Designing a minibinder against a bacterial ATP-dependent helicase

A phenylalanine stands out on a helix at this site of the target, a bacterial ATP-dependent helicase. Around it lie a few aliphatic side chains, several glutamates and, farther along, a lysine-rich stretch.

The target sequence is: MSEETAKPKKKYYDYISVGNRTKQVAYFVEQHDKPVHLELFLKENPTTKTALIVKSKKTADALGLYLKEKAINAIVIHGNHRASQIEEAKGKFSADNEGLLITTSKIYEFLELSDIKRIINYDLPLEPESYFKTLRAVDETGESISFVSIDDEKMLETIELMMKYEMPKEEIEAFTHTALPKIQKKKKKPRHKKKKQKPNPYVPVEDSLK

The starting binder, 73 residues forming three helices and a tail, is: SEKAMFIYNLHLKLIEKVKEKGPNEPRGISLIKKGDDFIAKYRRTGKLDEKEMLDLADQMIDYIYEDEDDDNQ

A model of the two together, with the target as the first chain:
């Protein structure tokens, strides 16, 4: 059985060669602006088979809800989903040449997808190797897009050093950066919160898929 | 079958995850044994109990991907 995603190829995982093969673009955008930035990016660019990688299950769910409110269909997969939901969602996404999948880095690796035209690193991964692993399923005409907040800048620098290539930095004309509301300090740690006994996973809005 | 490959691939990821966490992972080790038993049963009988497979897969997914619950570093 062959992998559904491209197997690791020795040449493809030479970090320096990635800069010569795959179109890579970075957008500087702060974390709180990323949902609006994504919405504008999707409007300004052709619809194509896209896998969008986020840093956590929480981000995946929040983004899925945001996009649903904007009437943008997306399949959300992460580790809080049941195996049957993941299997079904993979099948739906694999059959959709213009679909949008929102998932986390390790689930993406497990899915072993193929024929991806666009990767959106909504967040850069915690490990630089994961950035290059996501490109295994992207064909030679595909692209990798990265949204880089202050929290992502160190990882961007690391990735660029590893491949000895600086990504072009672009801007979306219609996008306007917003300032955070003045909050005294950023020192407050997230407090423990009781989880709801049932998360509400975001599901595709395509009710005709049965 | 596709379902058999699904659980088999999860089992491989589970083994990798337990190795990453180290030798003191009794929950992970127990889950590996359940996976071994399920696969052995499938190999012996040629039959796959889908309810048992999905329940086991859910447990594996919870274990393998639990550290993606929030924005921890």
């Amino acid at each position: 059985m062959s992998e559904e995603t491209a197997k690791p190829k020795k040449k493809y995982y030479d970090y320096i060669s990635v800069g010569n093969r795959t179109k890579q673009v970075a957008y500087f955008v702060e974390q709180h602006d990323k949902p609006v930035h994504l919405e504008l990016f999707l409007k300004e660019n052709p619809t194509t088979k896209t896998a969008l990688i986020v840093k956590s299950k929480k981000t995946a769910d929040a983004l899925g809800l945001y996009l649903k409110e904007k009437a943008i269909n997306a399949i959300v997969i992460h580790g809080n989903h049941r195996a049957s939901q993941i299997e079904e969602a993979k099948g739906k996404f694999s059959a959709d040449n213009e679909g949008l999948l929102i998932t986390t880095s390790k689930i993406y690796e497990f899915l072993e997808l193929s024929d991806i035209k666009r990767i959106i690193n909504y967040d850069l991964p915690l490990e630089p190797e994961s950035y290059f692993k996501t490109l295994r399923a992207v064909d030679e005409t595909g692209e990798s897009i990265s949204f880089v907040s202050i929290d992502d800048e160190k990882m961007l620098e690391t990735i660029e050093l590893m491949m000895k290539y600086e990504m072009p930095k672009e801007e979306i004309e219609a996008f306007t950066h917003t300032a955070l509301p003045k909050i005294q300090k950023k020192k407050k740690k997230p407090r423990h919160k009781k989880k709801k006994q049932k998360p509400n996973p975001y599901v595709p809005v395509e009710d005709s898929l049965k | 079958s596709e379902k058999a490959m699904f659980i088999y691939n999860l089992h491989l990821k589970l083994i990798e995850k337990v190795k990453e966490k180290g030798p003191n992972e009794p929950r992970g080790i127990s889950l590996i044994k359940k996976g071994d038993d399920f696969i052995a049963k499938y190999r012996r009988t040629g039959k796959l109990d889908e309810k048992e497979m999905l329940d086991l897969a859910d447990q594996m997914i919870d274990y393998i991907y639990e550290d993606e619950d929030d924005d921890n570093q």

Nothing here has been assayed; all structures and effects on binding are computed predictions. Each design is made from, and compared with, the best so far, which I call the reference.

Relative to the starting reference, L10V with E68Y is predicted to bind far worse. In the reference, binder L10 rests against that phenylalanine, F110, while E68 in the tail hydrogen-bonds to target T104 and the backbones of K57 and K106. The variant cannot be placed reliably on the target, and this pair alone cannot tell us which replacement is responsible.

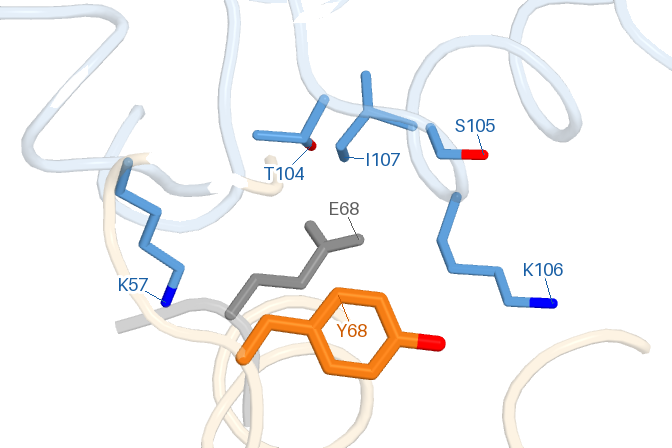
E68Y laid onto the reference pose, with the old side chain gray, the new one orange, and target residues including K57, T104 and K106 blue. Throughout, dashed lines are the polar contacts of just the one model drawn; the discussion ignores those that don't recur across predictions.

The predicted effect of Y65F is neutral, so it is not kept. Either ring on helix 3 lies against target G79, K106 and I107, suggesting that the hydroxyl is dispensable. The phenylalanine also reaches target F110, and binder F6 picks up target I86, but binder E68 loses its backbone hydrogen bond to target K57.

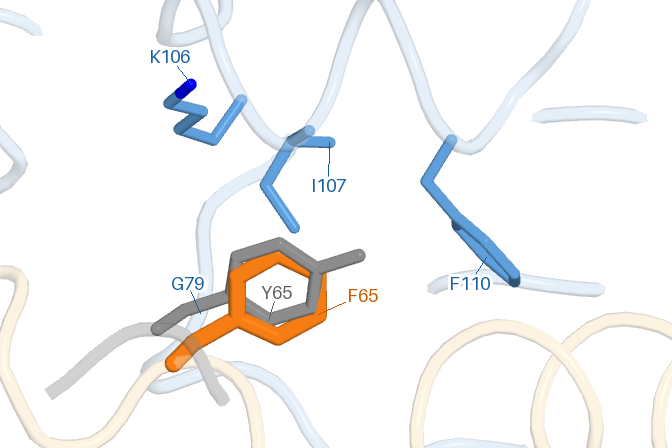
Y65F beside target G79, K106, I107 and F110.

L10W with D71L is expected to weaken binding greatly. No dependable pose emerges. Tryptophan may be too bulky where helix 1 meets target F110, and leucine cannot make the side-chain hydrogen bond that binder D71, lying along target K55, makes to S56. Either could be costly.

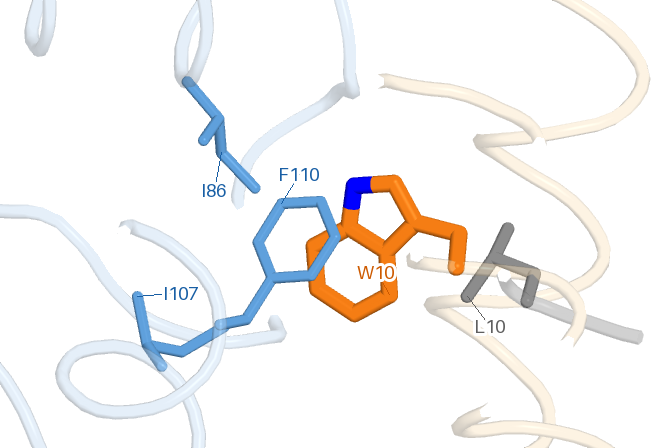
L10W with target I86, I107 and F110.

Compared with the reference, D70E is predicted to bind about the same, and it is set aside. Both acids only graze target K55 and S56, so the extra methylene appears to give the tail nothing new to hold.

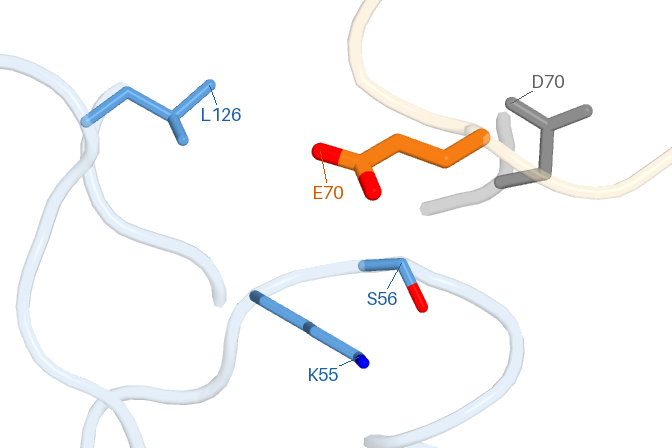
D70E near target K55, S56 and L126.

The computed effect of F6K is strongly detrimental. Binder F6, on helix 1, spans target A83, E87 and F110. Lysine leaves the binding mode uncertain, presumably because it trades a broad nonpolar face for a flexible chain whose charge is expensive to bury.

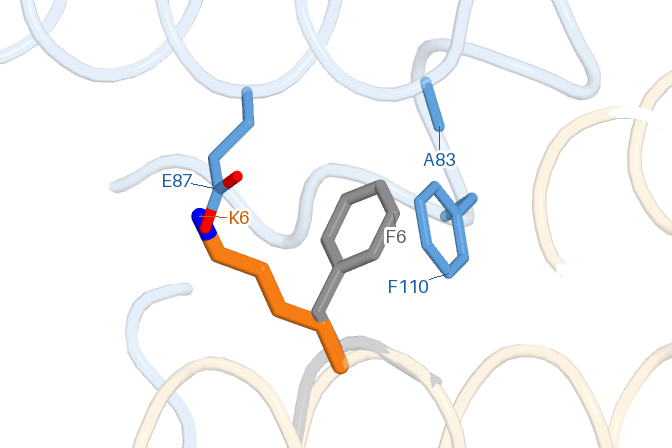
F6K overlaid on the reference pose, with target A83, E87 and F110.

L54F with A57I is expected to weaken binding severely. On helix 3, L54 sits against target A83 and S84, and A57 just brushes A83. Enlarging both might hold the helices apart, but there is no trustworthy pose to show this, and the replacements are not separated.

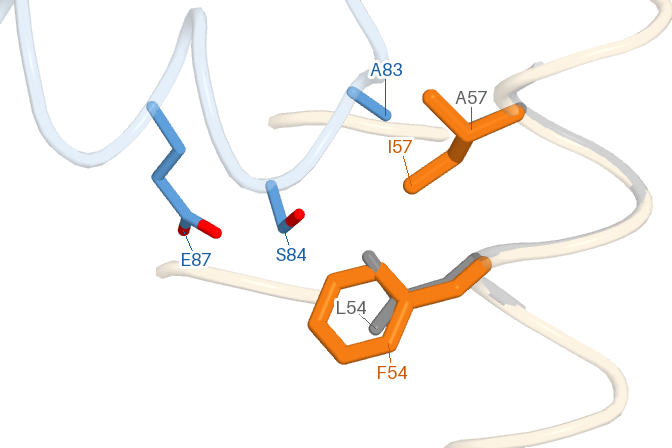
L54F and A57I overlaid on the reference pose, with target A83, S84 and E87.

Against the reference, L10V alone is predicted to bind far worse, with no settled placement on the target. Valine is shorter than leucine and branches next to the backbone, so it probably meets target F110 poorly, and it is less comfortable in a helix. This replacement would suffice to explain the first design's loss, which leaves E68Y unjudged.

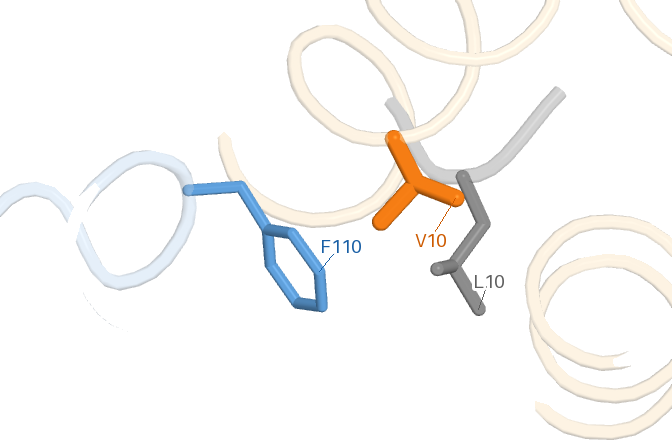
L10V opposite target F110.

The predicted effect of K13F with Y65F is favorable, and this design becomes the reference. On helix 1, K13 hardly reaches target F110, whereas F13 lies against both E109 and F110. Binder F65 keeps the tyrosine's contacts. Since Y65F alone is neutral, the gain probably comes from F13 extending the nonpolar cover over the target's ring.

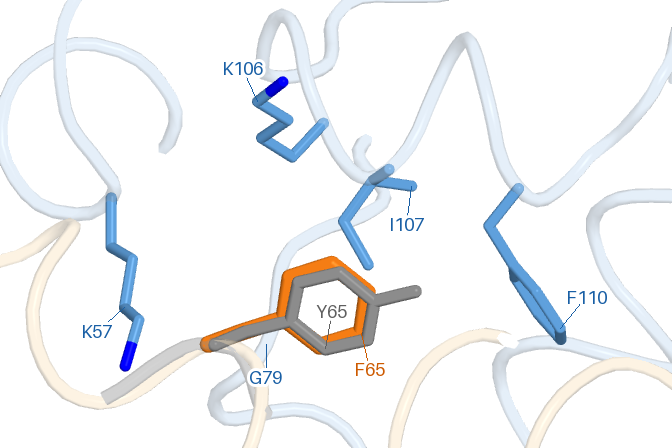
Y65F among target K57, G79, K106, I107 and F110.

Q73W is expected to leave binding much as it is, and is not carried forward. The binder's terminal glutamine touches target L126, and tryptophan adds K55 and L124. The broader contact brings no evident return, perhaps because a chain end is costly to pin down.

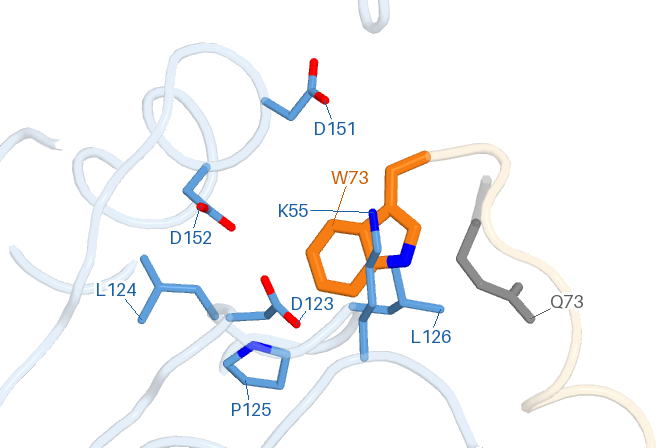
Q73W, with the old binder laid onto the new pose, near target K55, L124 and L126.

Relative to the reference, F6R is predicted to bind far worse. The binder's ring here contacts target A83, I86, E87 and F110. Arginine could in principle pair with E87, yet no convincing complex forms. As with lysine, I infer that a positive charge cannot make up for the lost packing.

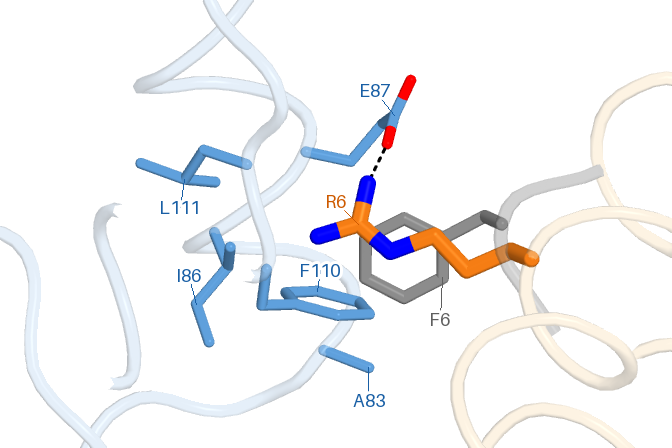
F6R with target A83, I86, E87 and F110.

The modelled effect of L54I with E68L is strongly detrimental, and the pose is unresolved. Isoleucine changes the shape presented to target A83 and S84, while leucine removes the carboxylate that hydrogen-bonds to target T104. Both binder positions may be sensitive, but their contributions cannot be disentangled.

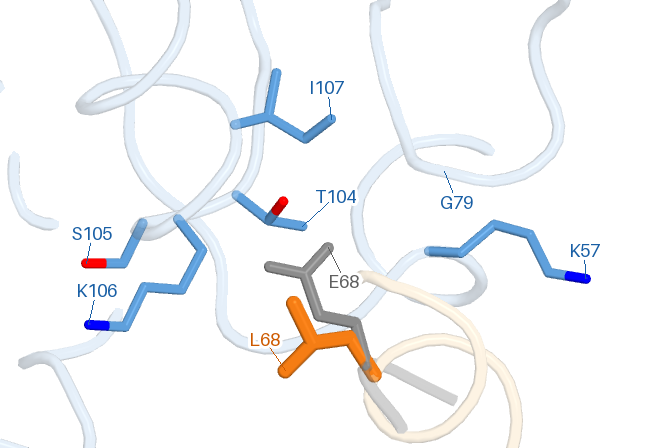
E68L beside target K57, G79, T104 and K106.

N9K is expected to improve binding, and it joins the reference. The asparagine on helix 1 simply leans on target F110. Lysine keeps that contact, hydrogen-bonds to the F110 backbone and forms a salt bridge with target E112. These polar gains seem to outweigh the nearby positive charge of target K90 and the loss of contact between binder L54 and target S84.

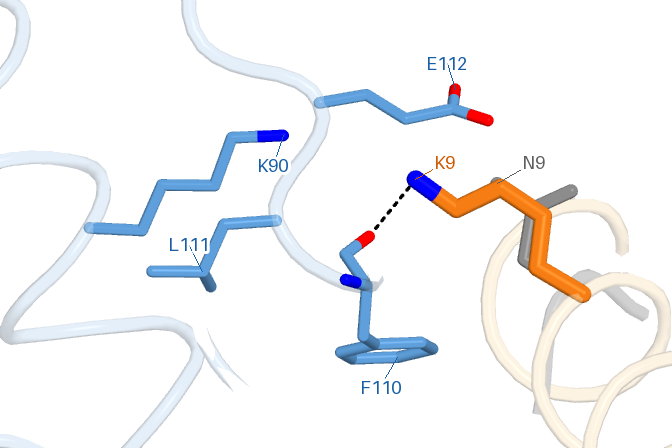
N9K with target K90, F110 and E112.

Compared with this reference, F13V with Q73D is predicted to bind worse. Valine gives up the ring's packing on target E109 and only skims F110. The binder shifts: its K9 and F65 also come away from F110, although L54 regains target S84. Binder position 73 has little contact before or after, so I suspect F13V, without a design that isolates it.

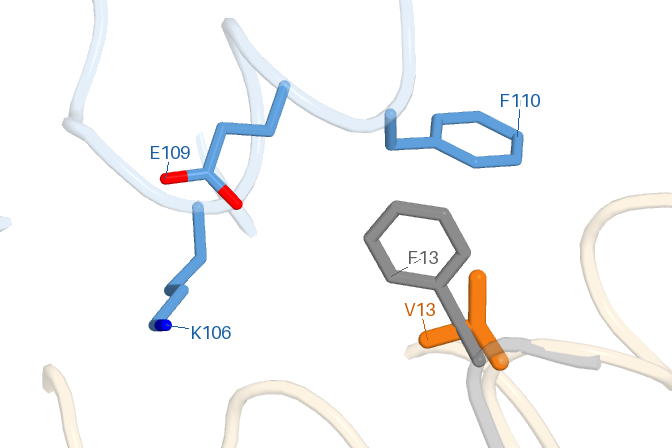
F13V facing target K106, E109 and F110.

The computed effect of L10I with E66R is strongly detrimental. Isoleucine still touches target F110. In the tail, E66 scarcely meets target K57, whereas R66 hydrogen-bonds to it through its own backbone; meanwhile binder E68 loses its backbone bond to K57, and D69 its salt bridge. The charge reversal may unsettle the tail, or position 10 may dislike β-branching, as valine suggests.

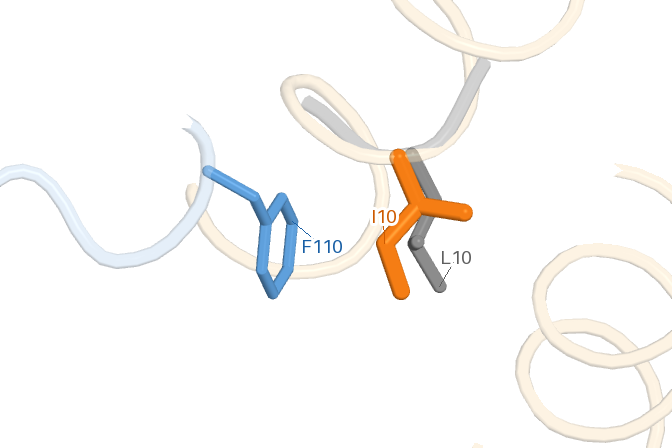
L10I opposite target F110.

K41R with R43Q is expected to leave binding essentially unchanged, and the reference stands. Both positions are on helix 2 and make no lasting contact with the target in either form, which would explain the indifference.

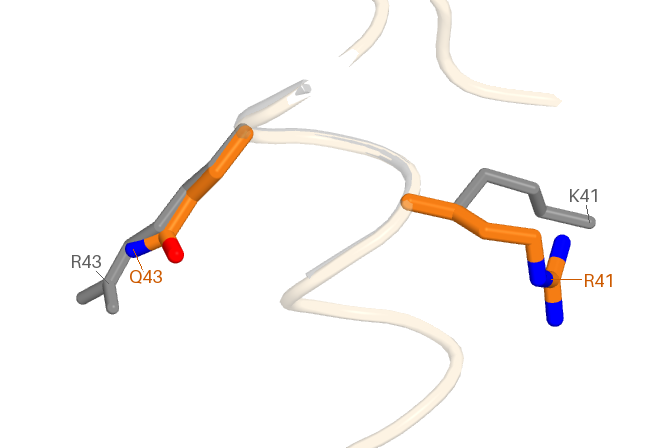
K41R and R43Q, with the old binder laid onto the new pose and no target residue close enough to draw.

Relative to the reference, D69L with D70E is predicted to bind better, and both are kept. The salt bridge to target K57 passes from binder D69 to E70, which also pairs backbone to backbone with target K58. L69 settles against target K55 and S56 and makes a backbone hydrogen bond with K57. Binder E68 gains a hydrogen bond to target G79, D71 reaches target K58, and L54 returns to target S84. In exchange, binder K9 and F65 lose their hydrogen bonds to target F110 and K57, respectively, and I61 leaves target G79. D70E alone is neutral in the starting binder, so the longer acid may help only once L69 rearranges the tail, though D69L is never tested alone.

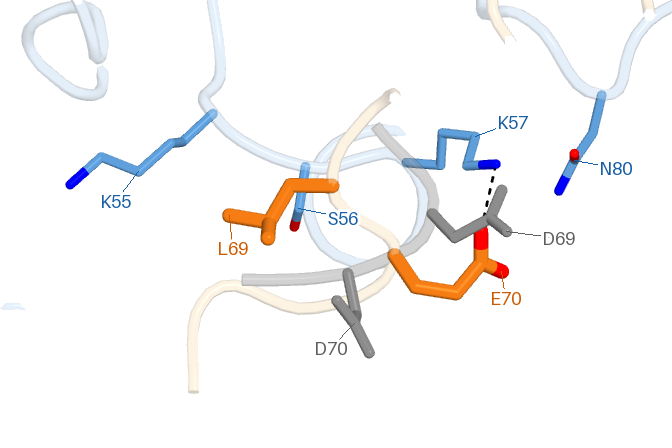
D69L and D70E along target K55, S56, K57 and N80.

That design is the best overall. It carries N9K, K13F, Y65F, D69L and D70E, has a confidently modelled interface, and is predicted to bind far better than the start.

Its sequence is: SEKAMFIYKLHLFLIEKVKEKGPNEPRGISLIKKGDDFIAKYRRTGKLDEKEMLDLADQMIDYIFEDELEDNQ

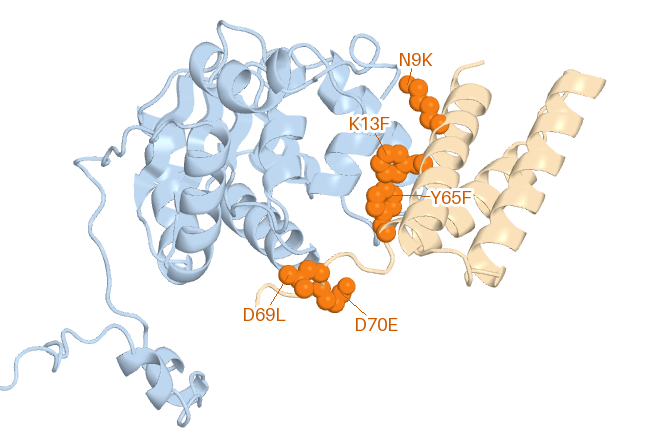
The final complex, with the target pale blue, the binder pale orange and the side chains that differ from the start as orange spheres.

The predictions favor a binder that surrounds target F110 with well-fitted nonpolar side chains: phenylalanine at 6 and 13, leucine at 10, and either phenylalanine or tyrosine at 65. Charge suits the rim, where lysine at 9 reaches target E112. Binder K3 and D58 pair with target E87 and R82, and binder I61 covers target A83 and I86, though these positions are never varied. In the tail, the favored arrangement is leucine at 69 amid acids, with binder E68 bonded to target T104, and E70 and D71 paired with target K57 and K58.

The predictions argue most directly against a positive charge at binder position 6 and valine at 10. On the weaker evidence of paired replacements, they also discourage isoleucine or tryptophan at 10, a small side chain at 13, reshaping 54 and 57, and trading the acids at 66, 68 or 71 for basic or hydrophobic residues. The changes tried on helix 2 and at the very end of the chain offer no predicted gain.